Engineer: The target is acyl carrier protein from Actinomycetes, possibly one domain of it, and the binder is an antibody Fv with a heavy chain (HC) and a light chain (LC), each numbered sequentially from its first residue.
Target sequence: MDRNLIRERVVAMLSETLEIPQEELSDEQIDLRDDLGMTSIDFVDLIELLEGHLGRTVNPEELVDVRTIGDAVDLVIALLSSDTIAPGNA
Starting binder, our first baseline: VH: EVQLQQSGPELVKPGASVKMSCKASGYDFTLYFMHWVKQKPGQGLEWIGYINLLDGKTKYNEKFKGKATLTSDKSSSTAYMELSSLTSEDSAVYYCARGTLFGYWGQGTLVTVSA VL: DIVMTQSPATLSVTPGDRVSLSCRASQSVLLFVHWYRQKSHESPRLLIKYSSTLQSGIPSRFSGSGSGSDFTLSINSVEPEDVGVYYCQNSDNMSTTFGSGTKLEIK

Backbone model:
Amino acid sequence: MDRNLIRERVVAMLSETLEIPQEELSDEQIDLRDDLGMTSIDFVDLIELLEGHLGRTVNPEELVDVRTIGDAVDLVIALLSSDTIAPGNA
Amino acid sequence: EVQLQQSGPELVKPGASVKMSCKASGYDFTLYFMHWVKQKPGQGLEWIGYINLLDGKTKYNEKFKGKATLTSDKSSSTAYMELSSLTSEDSAVYYCARGTLFGYWGQGTLVTVSA
Amino acid sequence: DIVMTQSPATLSVTPGDRVSLSCRASQSVLLFVHWYRQKSHESPRLLIKYSSTLQSGIPSRFSGSGSGSDFTLSINSVEPEDVGVYYCQNSDNMSTTFGSGTKLEIK
Repeated sequence: MDRNLIRERVVAMLSETLEIPQEELSDEQIDLRDDLGMTSIDFVDLIELLEGHLGRTVNPEELVDVRTIGDAVDLVIALLSSDTIAPGNA
Repeated sequence: EVQLQQSGPELVKPGASVKMSCKASGYDFTLYFMHWVKQKPGQGLEWIGYINLLDGKTKYNEKFKGKATLTSDKSSSTAYMELSSLTSEDSAVYYCARGTLFGYWGQGTLVTVSA
Repeated sequence: DIVMTQSPATLSVTPGDRVSLSCRASQSVLLFVHWYRQKSHESPRLLIKYSSTLQSGIPSRFSGSGSGSDFTLSINSVEPEDVGVYYCQNSDNMSTTFGSGTKLEIK
């Protein structure tokens, strides 16, 4: 799975939800809360977009600590690579 | 084992409505969205929409808004699709499919609209 | 709305042939393209997900490639059981779109 393509999707989701131009989201070290002002409401909106893209619900346990754009990209890659959802996932 | 069992074929008259079912087993019903897909005889696949089985929210292809209504019953692990104001253009096989990747499909429900 | 254009519409081959099926999106869908085969009187079956990932249980003669707007499904040695219609699907947004299909026939 090409990380650059997933990053492009994540940046588009962030840009739409936060109303920030994609070109301002190019640095993966950008902090979602501290640099972009992401709120709890924004987080809920992003999870709904992600669930729509995945075609399934996302358990809170699948949402590891996500601080930066890079962390968000890593999370999405992990979720797209999963064939199953807990419990029973070996 | 994951299974999607759809209701049997329907022969209906123009202007009527039909409601078909898709019973899921072998997994947690609310964990995945249920999608519906239309296929007219000898033709390709056409996405109708999905229902989020946890909260009941739906999304429809614009072509099917007002034609298709997606519902579910969590207690019976069953998703439903109702087609209204039927015409001959609605004669098709209708599939349910789990999730966005459509790894699991029902066997299809044939709807024949005949005068 | 994204249009998925498949070519050729029909492909007639001899067992053992290497074949490639094309799918083109009207705008970039990154890697969010999946491939299905539908045999006569059966439901579609997922073959390839995310452009190039082989679905569990699918023979290794199937492969996928591409990103952006141009995607290819390849079968490196066609077998008689591969007869059917092949569809690509875009899932890059909360909606989905299927291509028109490529019918694979044995001569």

Analyst: Every structure and every binding outcome we discuss here is computed by a model; none is measured.

Engineer: Start with HC M to I at position 34 plus HC T to D at position 100. Could this pair give the binder a tighter hold on the target?

Analyst: HC M34, in CDR-H1, has no steady contact with the target. HC T100, in CDR-H3, uses its side chain to hydrogen-bond the backbone of target G55. The prediction is yes, a tighter hold, and both substitutions join the baseline. I34 still touches nothing steadily, and D100 makes only slight contact with target L54 and G55. The contacts don't explain the gain, since a hydrogen bond is lost.

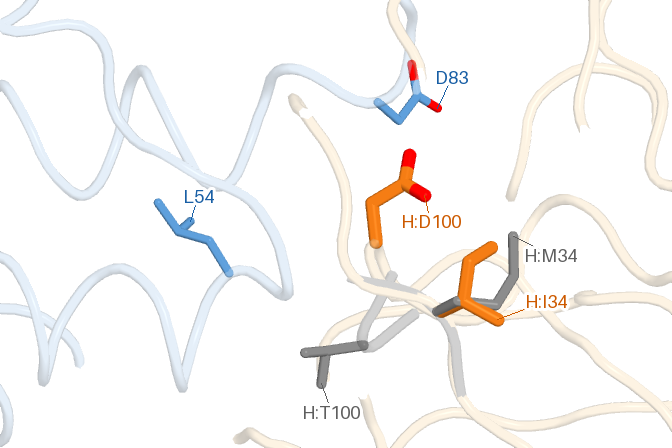
HC T100D and HC M34I, old side chains gray, new ones orange and target residues L54 and D83 blue, with the old binder laid onto the new pose. Throughout, dashed lines are the polar contacts of just the one model drawn; the text follows the consensus of the predictions, so the two can differ.

Engineer: Next, HC F to G at position 33 with LC N to Y at position 93. Would ordering this variant give me a better binder than the baseline?

Analyst: HC F33, in CDR-H1, lays its ring against target E51, G55 and R56, and its backbone bonds to the backbone of G55. LC N93, in CDR-L3, lightly touches target G52 and H53. The expected answer is no, a far worse binder, so the baseline stays. The model can't place this variant dependably, so there are no new contacts to read. Glycine has no side chain to replace the ring, which probably hurts, but Y93 could share the blame.

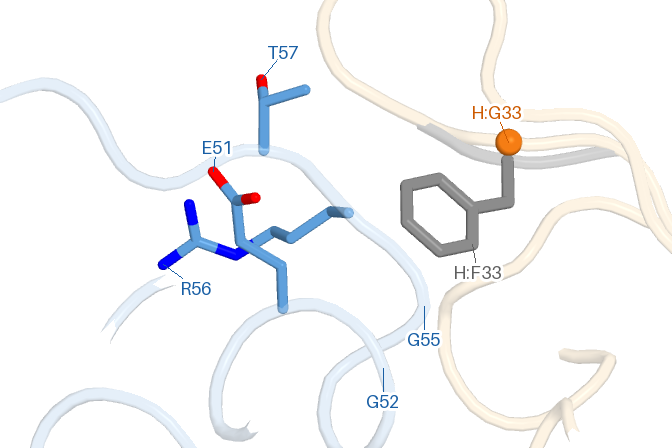
HC F33G near target E51, G52, G55, R56 and T57, with the variant laid onto the earlier design's pose.

Engineer: HC L to E at position 31, and LC L to Y at position 30. Does that weaken or strengthen binding to the target?

Analyst: HC L31, in CDR-H1, pairs backbone to backbone with target T57. LC L30, in CDR-L1, packs against target E8 and R9. The pair is predicted to strengthen binding, and both substitutions enter the baseline. E31 keeps its backbone pairing and adds a second backbone hydrogen bond to T57. Y30 covers the same E8 and R9. A plausible reason is that tyrosine, aromatic but with a polar hydroxyl, suits those charged neighbors better than leucine, though the pair doesn't separate its effect from E31's.

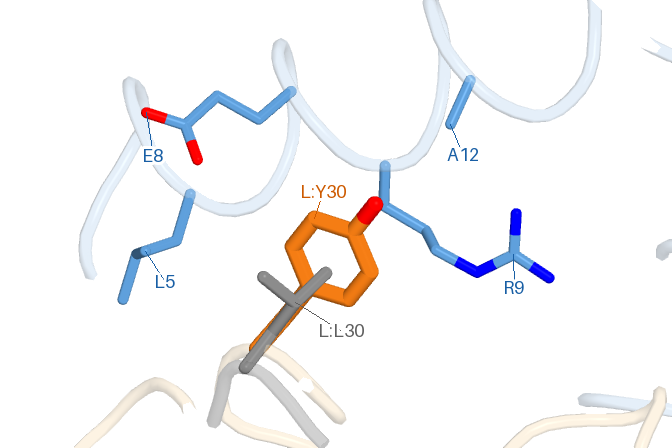
LC L30Y with target L5, E8, R9 and A12.

Engineer: HC G to L at position 99 and LC F to M at position 32. Is this something I'd regret ordering, binding-wise?

Analyst: HC G99, in CDR-H3, grazes target L54 and G55. LC F32, in CDR-L1, packs on target I6, R9 and L80. Probably, yes: predicted binding gets much worse, and the baseline is unchanged. The whole pose shifts, L99 finds no steady contact, and M32 ends up against target H53 instead. Losing the aromatic ring at LC 32 may matter, but so may the added bulk at HC 99.

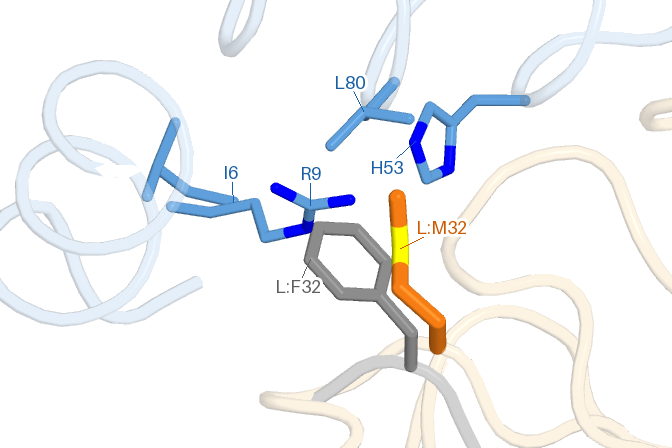
LC F32M with target I6, R9, H53 and L80.

Engineer: Keep LC 32 but go larger: F to W, alongside HC T to S at position 30. Could that tighten the hold?

Analyst: LC F32 has the same I6, R9 and L80 contacts as before, and HC T30, in CDR-H1, lightly touches target T57. No, the modelled hold is looser, and the baseline stays. S30 still brushes T57, while W32 packs on R9, H53 and L80 but no longer on I6. Tryptophan is aromatic too, so its extra size may be the problem. T30S is a small change, though it isn't tested alone.

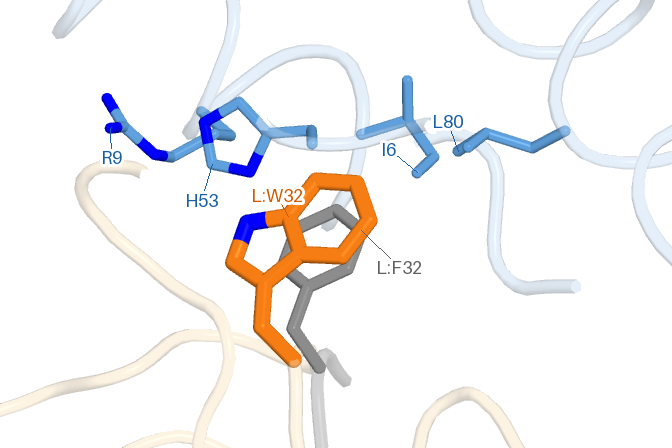
LC F32W with target I6, R9, H53 and L80.

Engineer: HC N to L at position 52, with LC Y to F at position 30. Would that be a better binder than I have now?

Analyst: HC N52, in CDR-H2, makes slight contact with target E51 and T57. LC Y30 packs on target E8 and R9. No, a far worse binder is predicted, and neither substitution is kept. L52 has no steady contact, and F30 packs on L5, I6 and R9, leaving E8. Elsewhere, LC Q55 gains a hydrogen bond to target T84, but HC L54 loses T57 and LC F32 loses L80. Both substitutions remove polarity, which may suit this partly charged surface poorly.

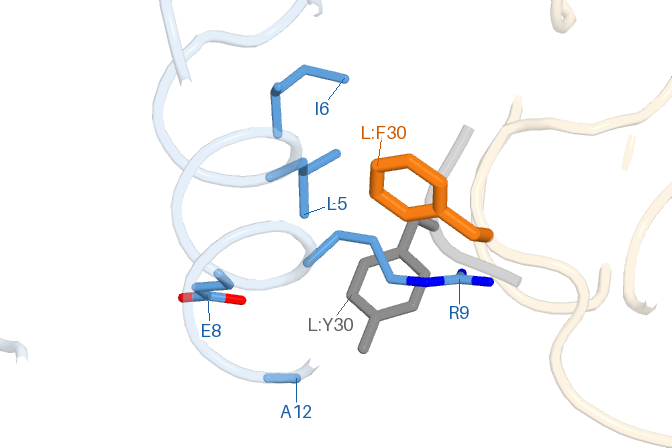
LC Y30F with target L5, I6, E8, R9 and A12.

Engineer: HC F to Y at position 33, and LC Y to H at position 50. Does this weaken or strengthen binding?

Analyst: HC F33 packs on E51, G55 and R56 and pairs with the G55 backbone. LC Y50, in CDR-L2, packs on target M1 and L80 and hydrogen-bonds D83. Neither, by the prediction: binding is steady, so the baseline stays as it is. Y33 reproduces every F33 contact, and H50 keeps M1 and L80 but drops the bond to D83. Likely, an aromatic ring is what HC 33 needs, with or without a hydroxyl.

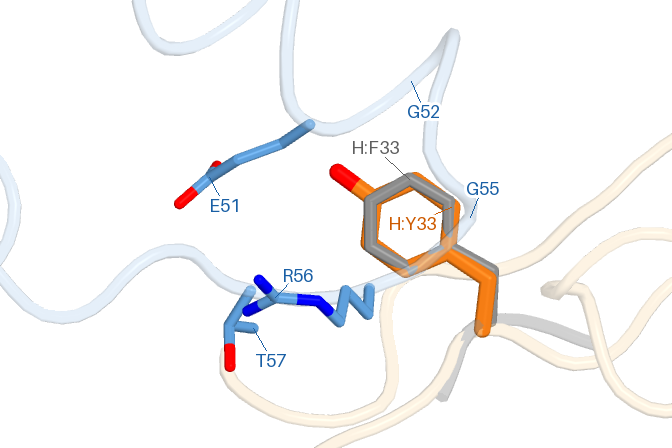
HC F33Y with target E51, G52, G55, R56 and T57.

Engineer: HC L to V at position 101 and HC Y to W at position 104. Would I regret ordering it?

Analyst: Both sit in CDR-H3. L101 lightly touches target D83, and Y104 packs on target I85. Not really; predicted binding is about the same, and the baseline doesn't change. Neither V101 nor W104 has a steady contact, which suggests that the contacts lost here contribute little.

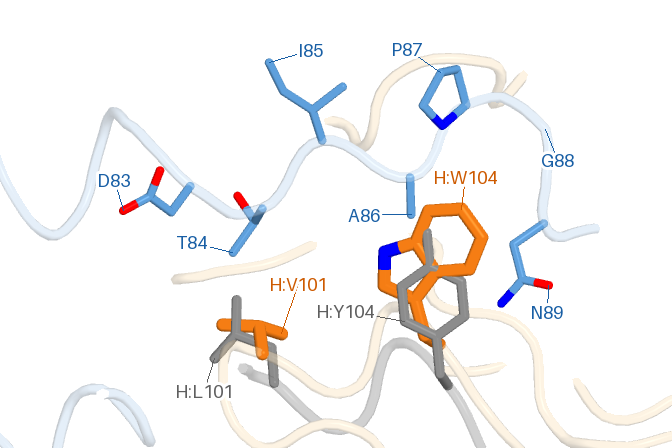
HC Y104W and HC L101V with target residues D83 through N89.

Engineer: LC Y to R at position 30, with HC G to S at position 103. Could this give a tighter hold?

Analyst: LC Y30 packs on E8 and R9; HC G103, in CDR-H3, has no steady contact. No, a much looser hold is expected, and the baseline stands. The model finds no trustworthy placement, so new contacts can't be described. Arginine puts a positive charge near target R9, which may repel it, though S103 isn't ruled out as a cause.

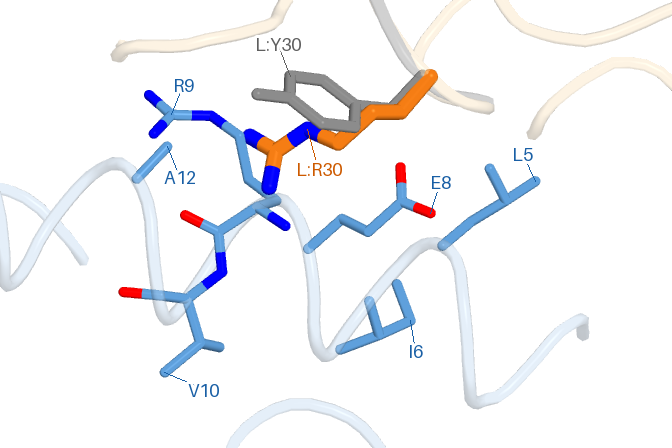
LC Y30R near target L5, I6, E8, R9, V10 and A12, with the variant laid onto the earlier design's pose.

Engineer: Two neighbors in CDR-L1: LC L to P at position 31 and LC F to I at position 32. A better binder than the baseline?

Analyst: L31 packs on target L5 and I6, and F32 on I6, R9 and L80. No, the model predicts a far worse binder, and the baseline holds. Again the pose is too uncertain to read. Proline restricts the backbone and isoleucine lacks an aromatic ring; either could be responsible.

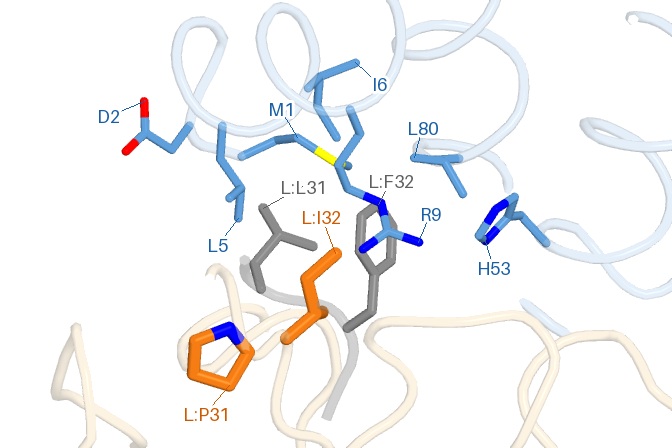
LC F32I and LC L31P with target M1, D2, L5, I6, R9, H53 and L80.

Engineer: LC Y to F at position 30 again, now with HC R to M at position 98. Weaker or stronger?

Analyst: Y30 packs on E8 and R9, while HC R98, in CDR-H3, has no steady contact. It weakens predicted binding severely, and the baseline stays. F30 still packs on E8 and R9 and M98 touches nothing steadily, but the overall pose shifts. Y30F now appears in two poor variants, so the missing hydroxyl is a suspect, as is the lost positive charge at HC 98.

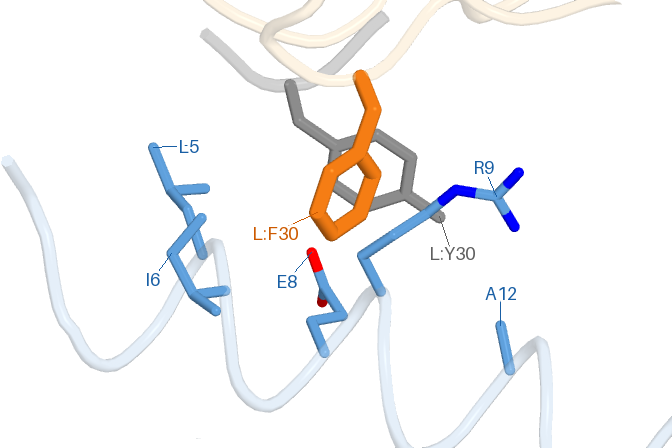
LC Y30F with target L5, I6, E8, R9 and A12.

Engineer: HC F to S at position 33 and HC L to Q at position 54. Is that one to regret?

Analyst: F33 has its packing on E51, G55 and R56 plus the backbone pairing with G55. L54, in CDR-H2, packs on T57. Probably; binding is predicted to get worse, and the baseline remains. S33 keeps only the backbone pairing, Q54 still packs on T57, and LC S67 gains contact with target L5. The likeliest reason is the lost ring at HC 33, since serine is too small to replace it.

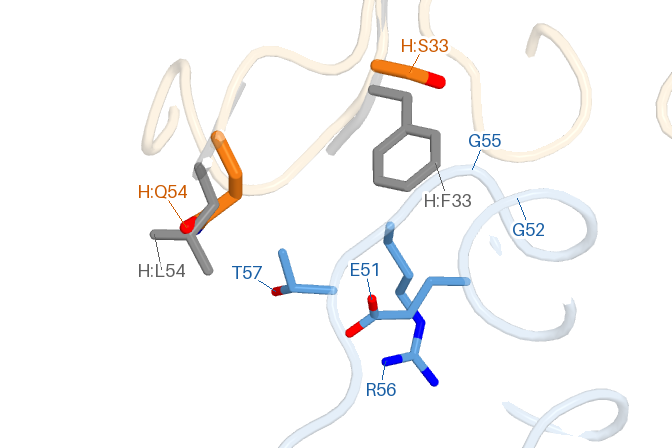
HC F33S and HC L54Q with target E51, G52, G55, R56 and T57.

Engineer: HC G to D at position 103, with LC Q to M at position 55. Could it hold the target more tightly?

Analyst: G103 has no steady contact, and LC Q55, in CDR-L2, just grazes target I85. No, the computed hold is looser, and the baseline is kept. Neither D103 nor M55 has a steady contact, so the contacts don't explain the loss.

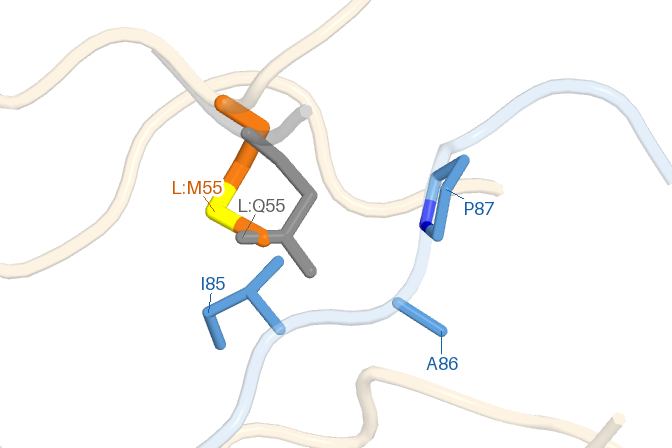
LC Q55M with target I85, A86 and P87.

Engineer: HC L to E at position 54, and LC S to G at position 91. Would this be a better binder?

Analyst: L54 packs on T57, and LC S91, in CDR-L3, makes a backbone hydrogen bond to target H53. Yes, a better binder is predicted, and both substitutions join the baseline. E54 still packs on T57, while G91 only lightly touches H53. Perhaps a charged side chain suits polar T57 better than a greasy one, but S91G could also contribute.

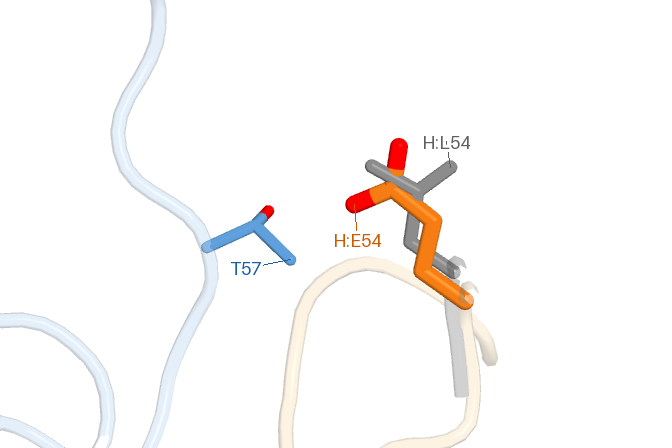
HC L54E with target T57.

Engineer: HC G to H at position 99 and HC Y to F at position 104. Does it weaken or strengthen binding?

Analyst: G99 grazes L54 and G55, and the side chain of Y104 hydrogen-bonds the backbone of I85. It is predicted to weaken binding, so the baseline stays. H99 gains a side-chain hydrogen bond to the backbone of G52 and packs on G55, but F104 has no steady contact. HC E31 also loses its added bond to T57, and HC F33 its packing on E51 and R56. Histidine's bulk may disturb these neighbors, outweighing its own new contacts.

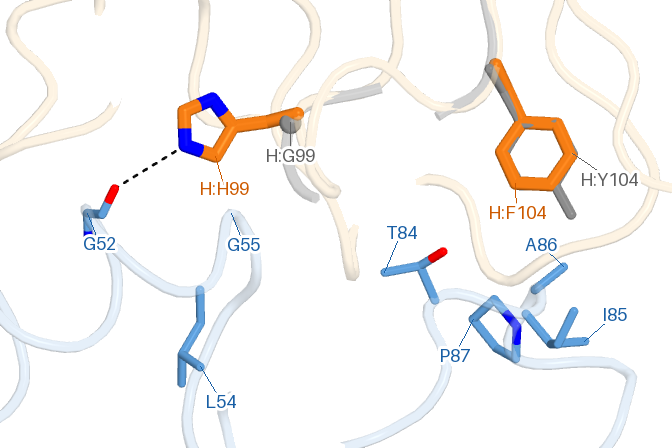
HC G99H and HC Y104F with target G52, L54, G55, T84, I85, A86 and P87.

Engineer: So which design is best overall?

Analyst: The current baseline, predicted to bind far better than the start. It carries HC L31E, M34I, L54E and T100D, and LC L30Y and S91G.
Final design: VH: EVQLQQSGPELVKPGASVKMSCKASGYDFTEYFIHWVKQKPGQGLEWIGYINLEDGKTKYNEKFKGKATLTSDKSSSTAYMELSSLTSEDSAVYYCARGDLFGYWGQGTLVTVSA VL: DIVMTQSPATLSVTPGDRVSLSCRASQSVYLFVHWYRQKSHESPRLLIKYSSTLQSGIPSRFSGSGSGSDFTLSINSVEPEDVGVYYCQNGDNMSTTFGSGTKLEIK

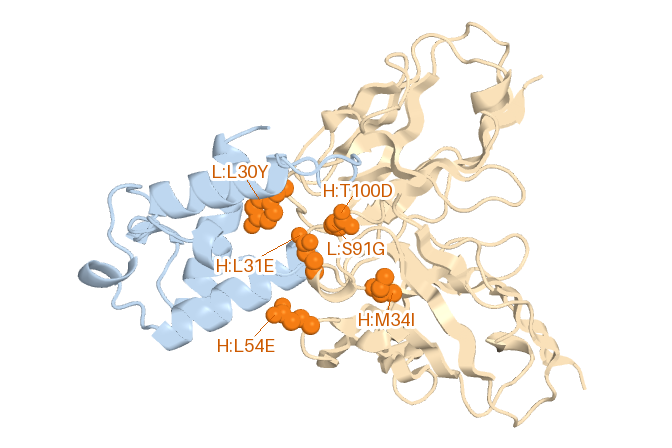
The whole final complex, target pale blue and binder pale orange, with the side chains that differ from the start as orange spheres.

Engineer: What does this target want from a binder?

Analyst: The predictions favor an aromatic side chain at HC 33, against E51, G55 and R56: tyrosine matches phenylalanine, while the variants with glycine or serine do worse. At LC 32, near I6, R9 and L80, they favor phenylalanine itself; methionine, isoleucine and the larger tryptophan all appear in losing pairs. At LC 30, beside E8 and R9, tyrosine looks best, and the variants with phenylalanine or arginine do far worse.

Glutamate is favored at HC 31 and 54, next to T57, though each arrives with a partner. Opposite charges also meet where HC K57 pairs with target E48 and LC D92 with target R9; no variant tests either, but both are sensible to keep. LC L31 gives greasy cover to L5 and I6.

Avoid proline at LC 31, and be wary of filling the glycines at HC 99 and 103: every attempt loses, always alongside another substitution. HC 104 and LC 50 look more forgiving, since tryptophan and histidine there leave predicted binding steady. Nearly all of these lessons come from paired substitutions, so single ones would be the cleaner test.